The target is the small subunit of exodeoxyribonuclease 7 from a Clostridiales bacterium: MAEKRKKEPEKMTFEEASARLEEIVNTLETGAEPLDKMLALYEEGTALLRRANALLSDAEARVQKVTPEGETVPFEG

The starting binder is a nanobody of 126 residues: QVQLVESGGGLVQAGDSLRLSCAASGRTSSLKTVAWFRQAPGKEREFVAAILLLFGQTYYADSVRGRFTISKDNAKNTVNLRMNSLKSEDTAIYYCAAANRVVLDPHLLEGNIDYWGQGTQVTVSS

A model of the two together, with the target as the first chain:
């Protein structure tokens, strides 16, 4: 079976990173993969988290630049 | 299928610390994200903190960053919120919340919550 080459986390959109991270979590929860593959998946998941967090931080900064006078839309809940 | 029960709330003075716990029961193996929300009287419910259970990644609202810590206790199967340097503005009902999904954007988290606890009152007097 041909496997798709993984897109580098640094080039993923937020949606791509989120979707891939969910796949990784589901795979890790099964526990069915060899240890070396499980470790690689965990490392990939960590990189995806960094990518997603960077994108959220950048989006928040852009929103604040567009509305500098207290009309910002904060990303916190 | 999942029940969340909060504990640890109470009345304290400004500057005090409290530790909230969230115990999960039922089909907890499906849970991927656990969070705390709070609601003060007359205000909308707001996000406080979240943790991704598998990776341990944590997120905090700006108003609590540096004062509150979310963590998981794998032995007890609980998620805890340690609240230091409490202020009167922290007075609220605190809700444990959990999702069957990984949710990376805190602004989207409330809409993706599958299970809510009943809440525990935290009151901070000055």
């Amino acid at each position: 079976m041909a496997e798709k080459r993984k897109k580098e986390p640094e080039k993923m959109t937020f949606e791509e990173a989120s979707a891939r991270l969910e796949e990784i979590v589901n795979t890790l929860e099964t526990g069915a993969e060899p240890l070396d593959k499980m470790l690689a998946l965990y490392e990939e998941g960590t990189a995806l988290l960094r990518r997603a967090n960077a994108l959220l931080s950048d989006a928040e900064a852009r929103v604040q630049k567009v509305t500098p006078e207290g009309e910002t839309v904060p990303f916190e809940g | 299928q999942v029940q969340l029960v909060e504990s640890g709330g109470g009345l304290v003075q400004a500057g005090d610390s409290l530790r909230l716990s969230c115990a999960a029961s039922g089909r907890t193996s499906s849970l991927k994200t656990v969070a705390w929300f709070r609601q003060a009287p007359g205000k909308e419910r707001e996000f406080v903190a979240a943790i991704l259970l598998l990776f341990g990644q944590t997120y905090y609202a700006d108003s609590v960053r540096g004062r509150f810590t979310i963590s998981k206790d794998n032995a007890k199967n609980t998620v805890n919120l340690r609240m230091n340097s409490l202020k009167s503005e922290d007075t609220a009902i605190y809700y444990c919340a959990a999702a069957n999904r990984v949710v990376l954007d805190p602004h989207l988290l409330e809409g993706n919550i599958d299970y809510w606890g009943q809440g525990t009152q935290v009151t901070v007097s000055s």

Residues are numbered sequentially along each chain, not by an antibody scheme. The site lies mostly on the target's helices, where F14, L21, V25, L28, Y42, L49 and L56 form a nonpolar surface bordered by E22, E29 and N53. The nanobody meets it with K32 of CDR1, L54, F55, Q57 and Y59 of CDR2, and V102, L104, D105 and H107 of CDR3. All structures and changes in binding described here are predictions, not measurements.

## Mutant 1: P106S

The binder's P106, in CDR3, only grazes target L56. P106S ranks lower than the starting design. The mutant cannot be placed confidently on the target. So small a contact hardly explains the loss, but proline restricts the backbone and may hold the loop in shape.

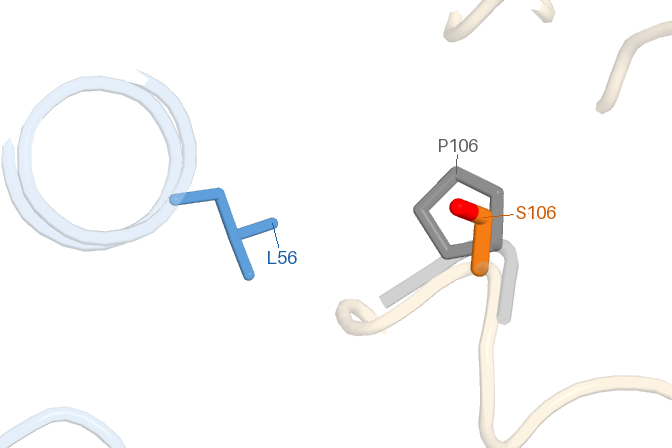
P106S near target L56, with the old side chain gray, the new one orange and target residues blue. Only one of the repeated predictions is pictured each time, with dashes for its possible hydrogen bonds; the discussion ignores those that don't recur across predictions.

## Mutant 2: L52A + L104W

Binder L52 brushes target L49, while L104 lies against target F14, S18 and L21. Together the substitutions are predicted to weaken binding greatly. No reliable pose emerges. Tryptophan may be too bulky, or alanine may leave CDR2 poorly supported; the pair cannot distinguish these effects.

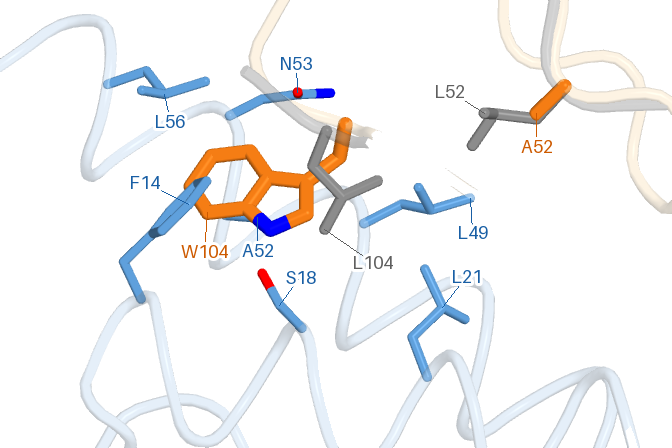
L52A + L104W overlaid on the earlier pose, with target F14, S18, L21 and L49.

## Mutant 3: V102H

Binder V102 rests on target L21 and V25, and its backbone hydrogen-bonds to E22. With histidine here, the design ranks far lower. Its placement is uncertain, and the larger, polar ring probably suits this nonpolar patch poorly.

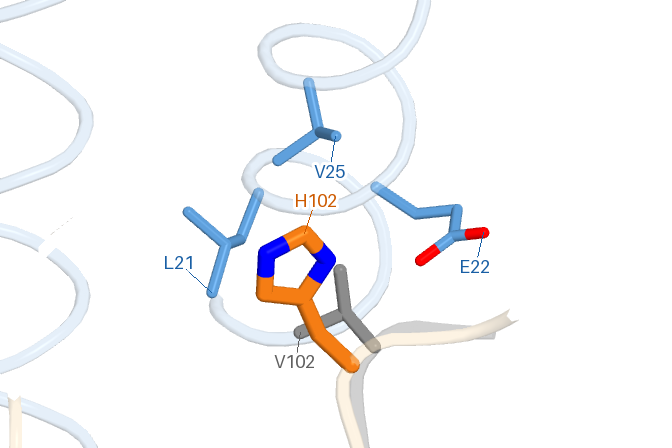
V102H beside target L21, E22 and V25.

## Mutant 4: L104S

This substitution changes only L104, the binder's contact with target F14, S18 and L21. The mutant is predicted to bind much worse and has no dependable pose. Serine is short and polar, so it probably leaves bare the greasy surface that leucine covered.

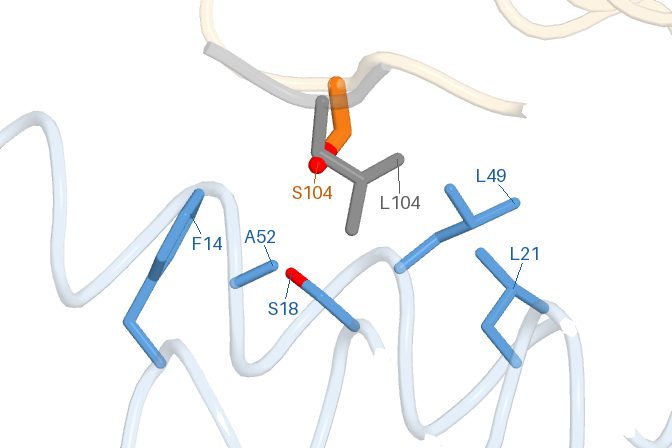
L104S overlaid on the earlier pose, among target F14, S18 and L21.

## Mutant 5: Y59H + L104I

Binder Y59 lies against target N53 and hydrogen-bonds to it; L104 meets F14, S18 and L21. The ranking is essentially unchanged, and the starting design stays the best so far. H59 hardly reaches N53, whereas I104 keeps leucine's partners and adds target L49 and A52. Isoleucine probably fits because it matches leucine in size and character, although a gain there could mask a loss at 59.

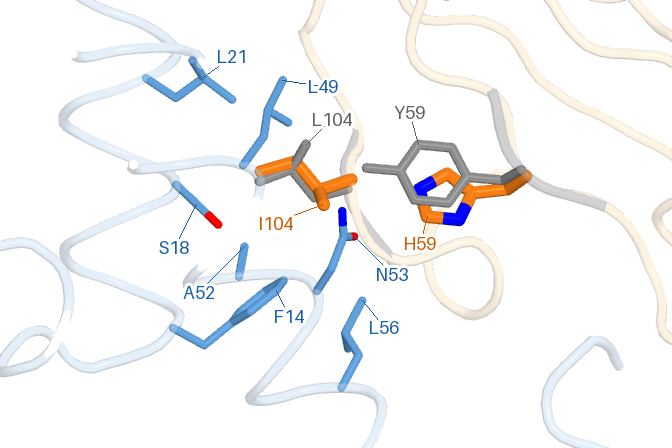
Y59H + L104I with target F14, L21, L49, A52 and N53.

## Mutant 6: L54M + F55E

Binder L54 touches target V25 and L28, and F55 nestles among L21, V25, Y42, G45 and L49. This mutant ranks far lower, with no convincing model of the complex. Burying a charge in that nonpolar pocket is a likely cost, though methionine may contribute.

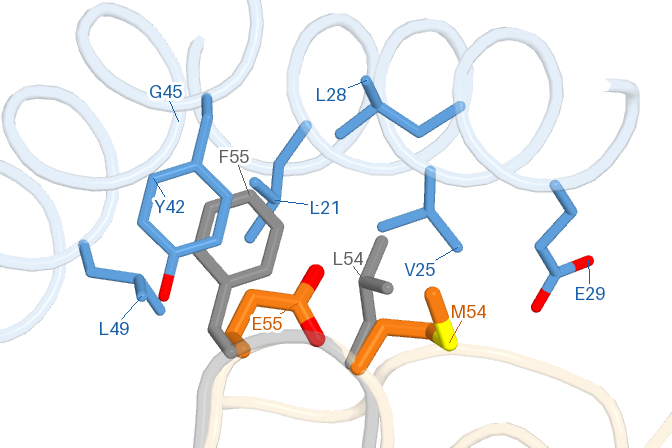
L54M + F55E overlaid on the earlier pose, with target L21, V25, L28, Y42 and L49.

## Mutant 7: Y59D + D105K

Binder Y59 partners target N53, and D105 sits against F14 and L56. The substitutions are predicted to weaken binding, and the pose becomes uncertain. Aspartate may be too short to replace tyrosine, but the charge reversal at 105 could equally be responsible.

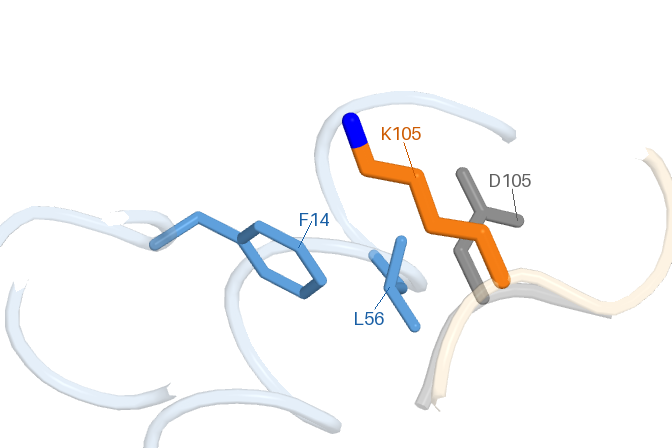
D105K beside target F14 and L56.

## Mutant 8: S29Y + L104F

Binder S29, in CDR1, makes a glancing contact with target E29, while L104 covers F14, S18 and L21. A large drop in rank follows, without a trustworthy pose. As in mutant 2, a ring at 104 may crowd the site, though S29Y is not tested separately.

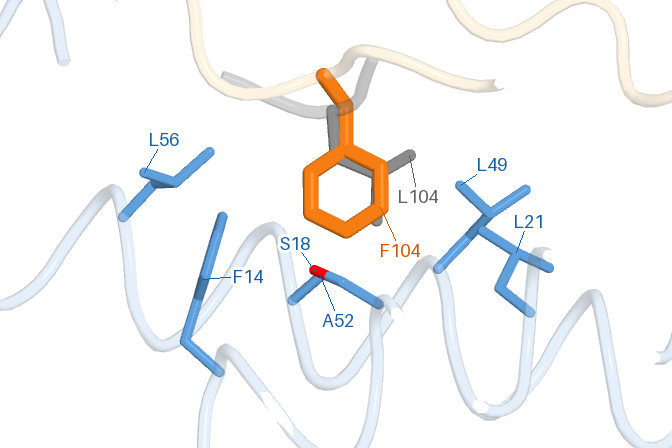
L104F among target F14, S18, L21 and L49.

## Mutant 9: N100W + V102G

Binder N100 just reaches target E22, and V102 contacts L21, E22 and V25. The pair is predicted to bind far worse. The model cannot settle on a placement. Glycine removes valine's packing surface and may loosen CDR3, while tryptophan could add crowding.

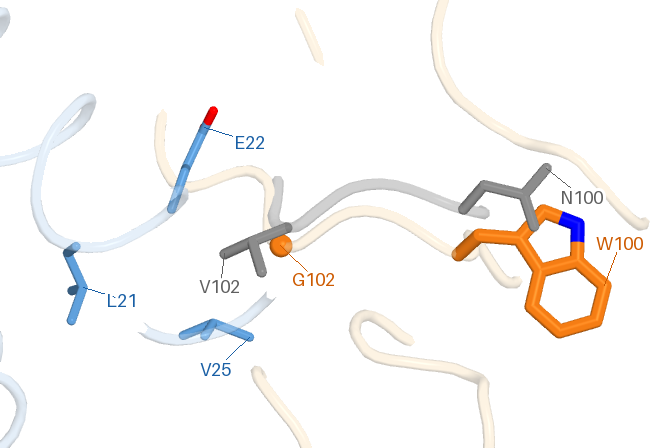
N100W + V102G near target L21, E22 and V25.

## Mutant 10: F55M + Y59F

Binder F55 occupies the pocket around target L21, Y42 and L49, and Y59 hydrogen-bonds to N53. The mutant ranks much lower and lacks a reliable pose. Flexible methionine may fill the pocket less well than a flat ring. Phenylalanine also lacks tyrosine's hydroxyl, although mutant 5 suggests that the hydrogen bond is not indispensable.

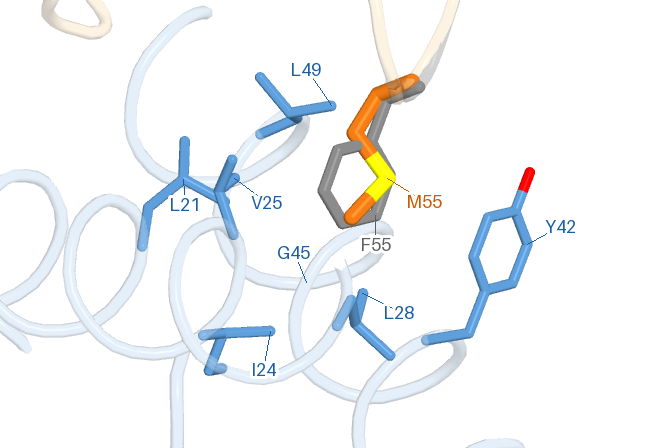
F55M among target L21, V25, Y42 and L49.

## Mutant 11: V102E + L104F

Binder V102 and L104 together cover the target surface from F14 to V25. Replacing both is predicted to weaken binding sharply, and leaves the pose unresolved. Glutamate would face nonpolar residues and the like-charged target E22, and phenylalanine may be too large. Either could account for the result.

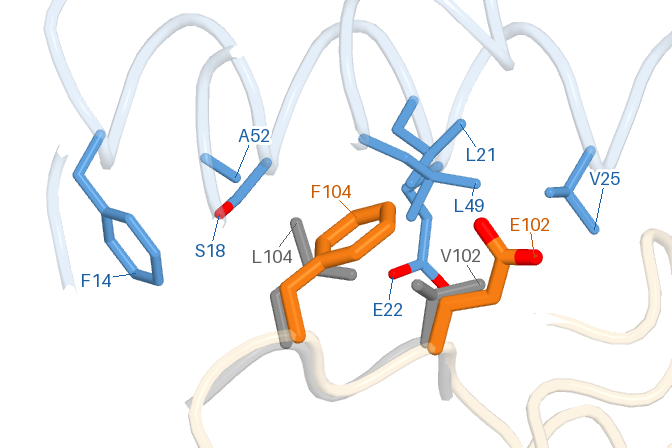
V102E + L104F overlaid on the earlier pose, with target F14, L21, E22 and V25.

## Mutant 12: N100P + L104Y

Binder N100 skims target E22, and L104 lies on F14, S18 and L21. The design ranks far lower, with its position on the target in doubt. Proline may distort CDR3. Every aromatic tried at 104 accompanies a large loss, which suggests limited room, but each comes with a second substitution.

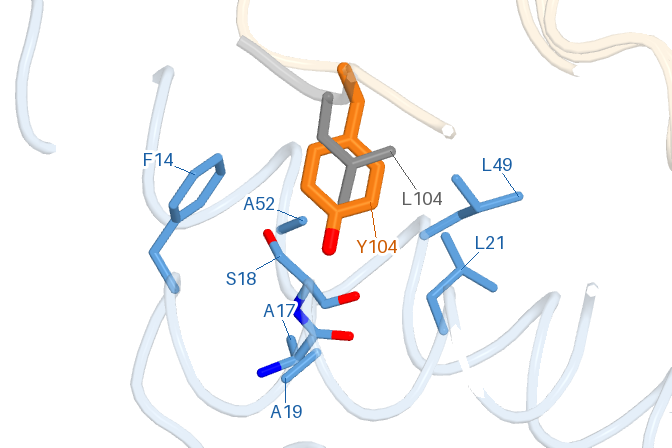
N100P + L104Y overlaid on the earlier pose, showing Y104 with target F14, S18 and L21.

## Mutant 13: F55W + D105W

Binder F55 sits between target L21, V25, Y42, G45 and L49, while D105 touches F14 and L56. The double tryptophan mutant is predicted to bind worse. No pose is well supported. One or both rings may exceed the available space.

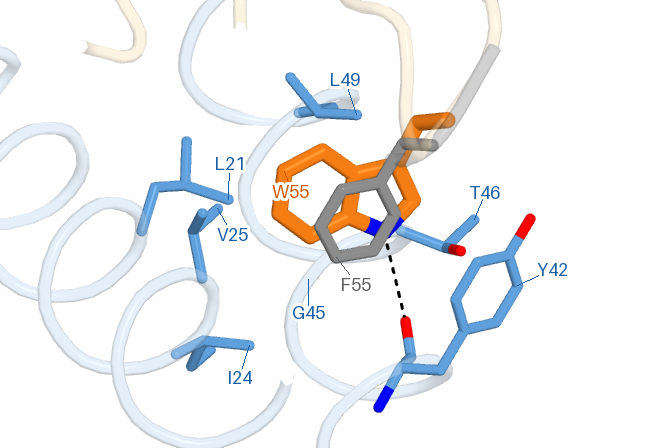
F55W among target L21, V25, Y42 and L49.

## Mutant 14: Q57E + D114N

Binder Q57 leans on target L49, and D114 makes no lasting contact with the target. This mutant ranks higher and becomes the best design so far. E57 retains L49 and adds a hydrogen bond to N53, whose amide is a natural donor for a carboxylate. N114 stays off the target, but binder R101 gains a salt bridge with target E22. Removing the charge at 114 may free that arginine, though neither substitution can be credited alone.

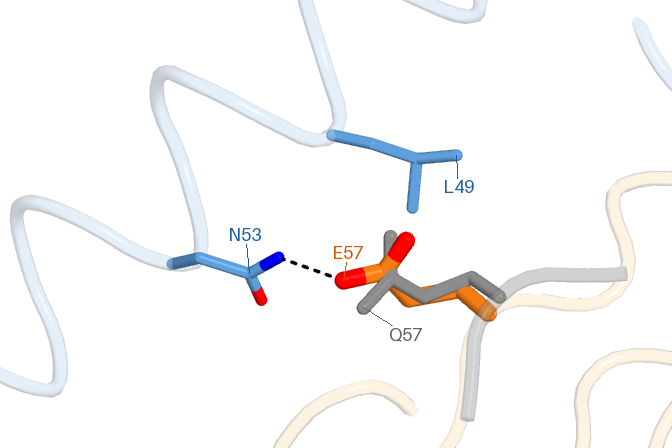
Q57E beside target L49 and N53.

## Mutant 15: G56E

Binder G56, in CDR2, has no stable contact with the target. Added to mutant 14, G56E is predicted to strengthen binding and is carried forward. E56 makes no steady contact either, but binder L54 now reaches target Y42. The effect is probably indirect: replacing glycine may stiffen or shift the loop.

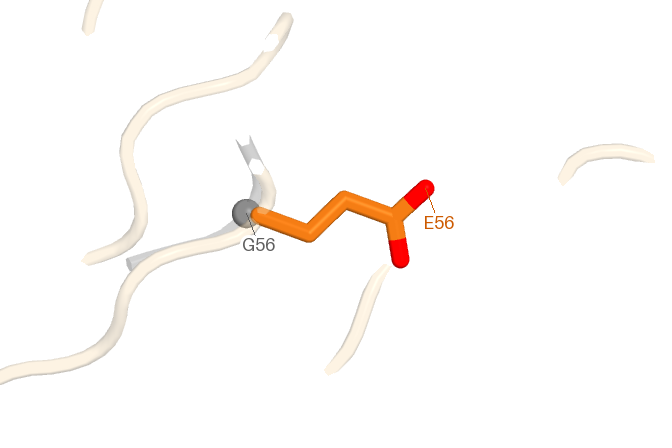
G56E, with no target residue close enough to draw.

## Mutant 16: T33M + L108V

Neither binder T33, in CDR1, nor L108, in CDR3, touches the target consistently. The pair ranks higher than mutant 15 and joins the best design so far. The new side chains also stay clear of the target. Elsewhere, binder L52 settles onto target L49, F55 reaches L28, and V102 regains the backbone hydrogen bond to E22 seen at the start, while L104 loses S18. Altered packing within the binder may reposition the loops, with each substitution's share unknown.

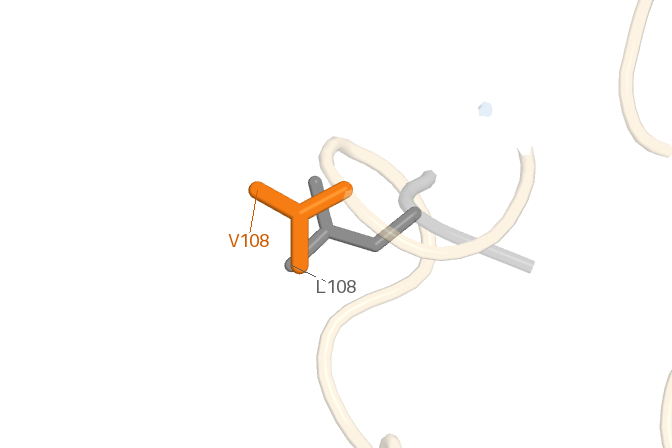
L108V, with no target residue near enough to appear.

## Mutant 17: L52V + Y59W

Binder L52 now lies against target L49, and Y59 hydrogen-bonds to N53. Compared with mutant 16, this design is predicted to bind much worse, and it yields no credible pose. Valine may fall short of L49, or tryptophan may crowd N53.

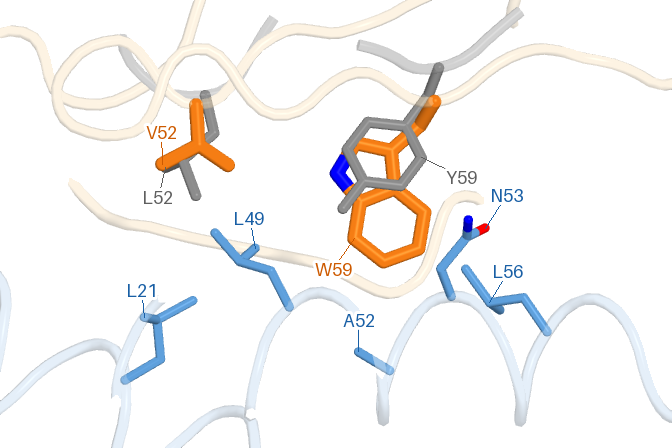
L52V + Y59W near target L49, A52 and N53.

## What the target asks of a binder

The best design overall is mutant 16, which carries T33M + G56E + Q57E + L108V + D114N. It ranks far higher than the starting design, and its interface is modelled with confidence.

Its sequence is: QVQLVESGGGLVQAGDSLRLSCAASGRTSSLKMVAWFRQAPGKEREFVAAILLLFEETYYADSVRGRFTISKDNAKNTVNLRMNSLKSEDTAIYYCAAANRVVLDPHVLEGNINYWGQGTQVTVSS

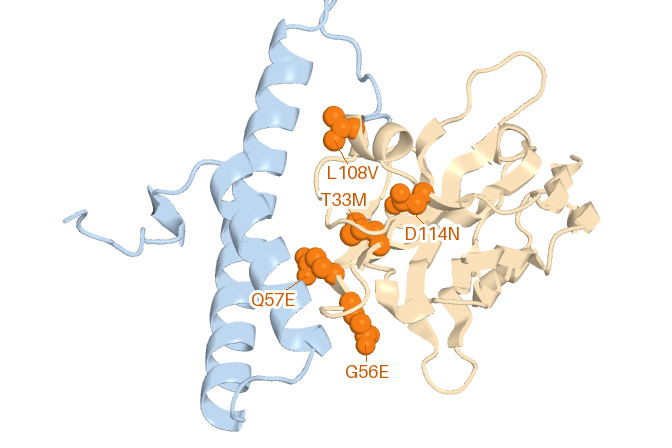
The final complex, with the target pale blue, the binder pale orange and side chains that differ from the start as orange spheres.

The predictions favor a closely fitted nonpolar core. Binder position 104 suits leucine or isoleucine against target F14, L21 and L49, and position 102 suits compact valine beside V25. Phenylalanine at 55 and leucines at 52 and 54 cover the surface around target L28, Y42 and L49, although these positions are varied only in pairs. Proline is favored at 106, where it and H107 touch target F75 in the final model.

Around this core, the favored design supplies polar partners: binder K32 for target E29, R101 for E22, and E57 and Y59 for N53. Binder E46 and D62 lie near the like-charged target E76 and E60, respectively, at an untested cost.

The predictions argue against serine at 104 or 106 and histidine at 102. Less directly, they disfavor aromatics at 104, glycine or glutamate at 102, and replacing F55 or D105. The predicted gains come from keeping the core side chains and changing residues at its rim or away from the target.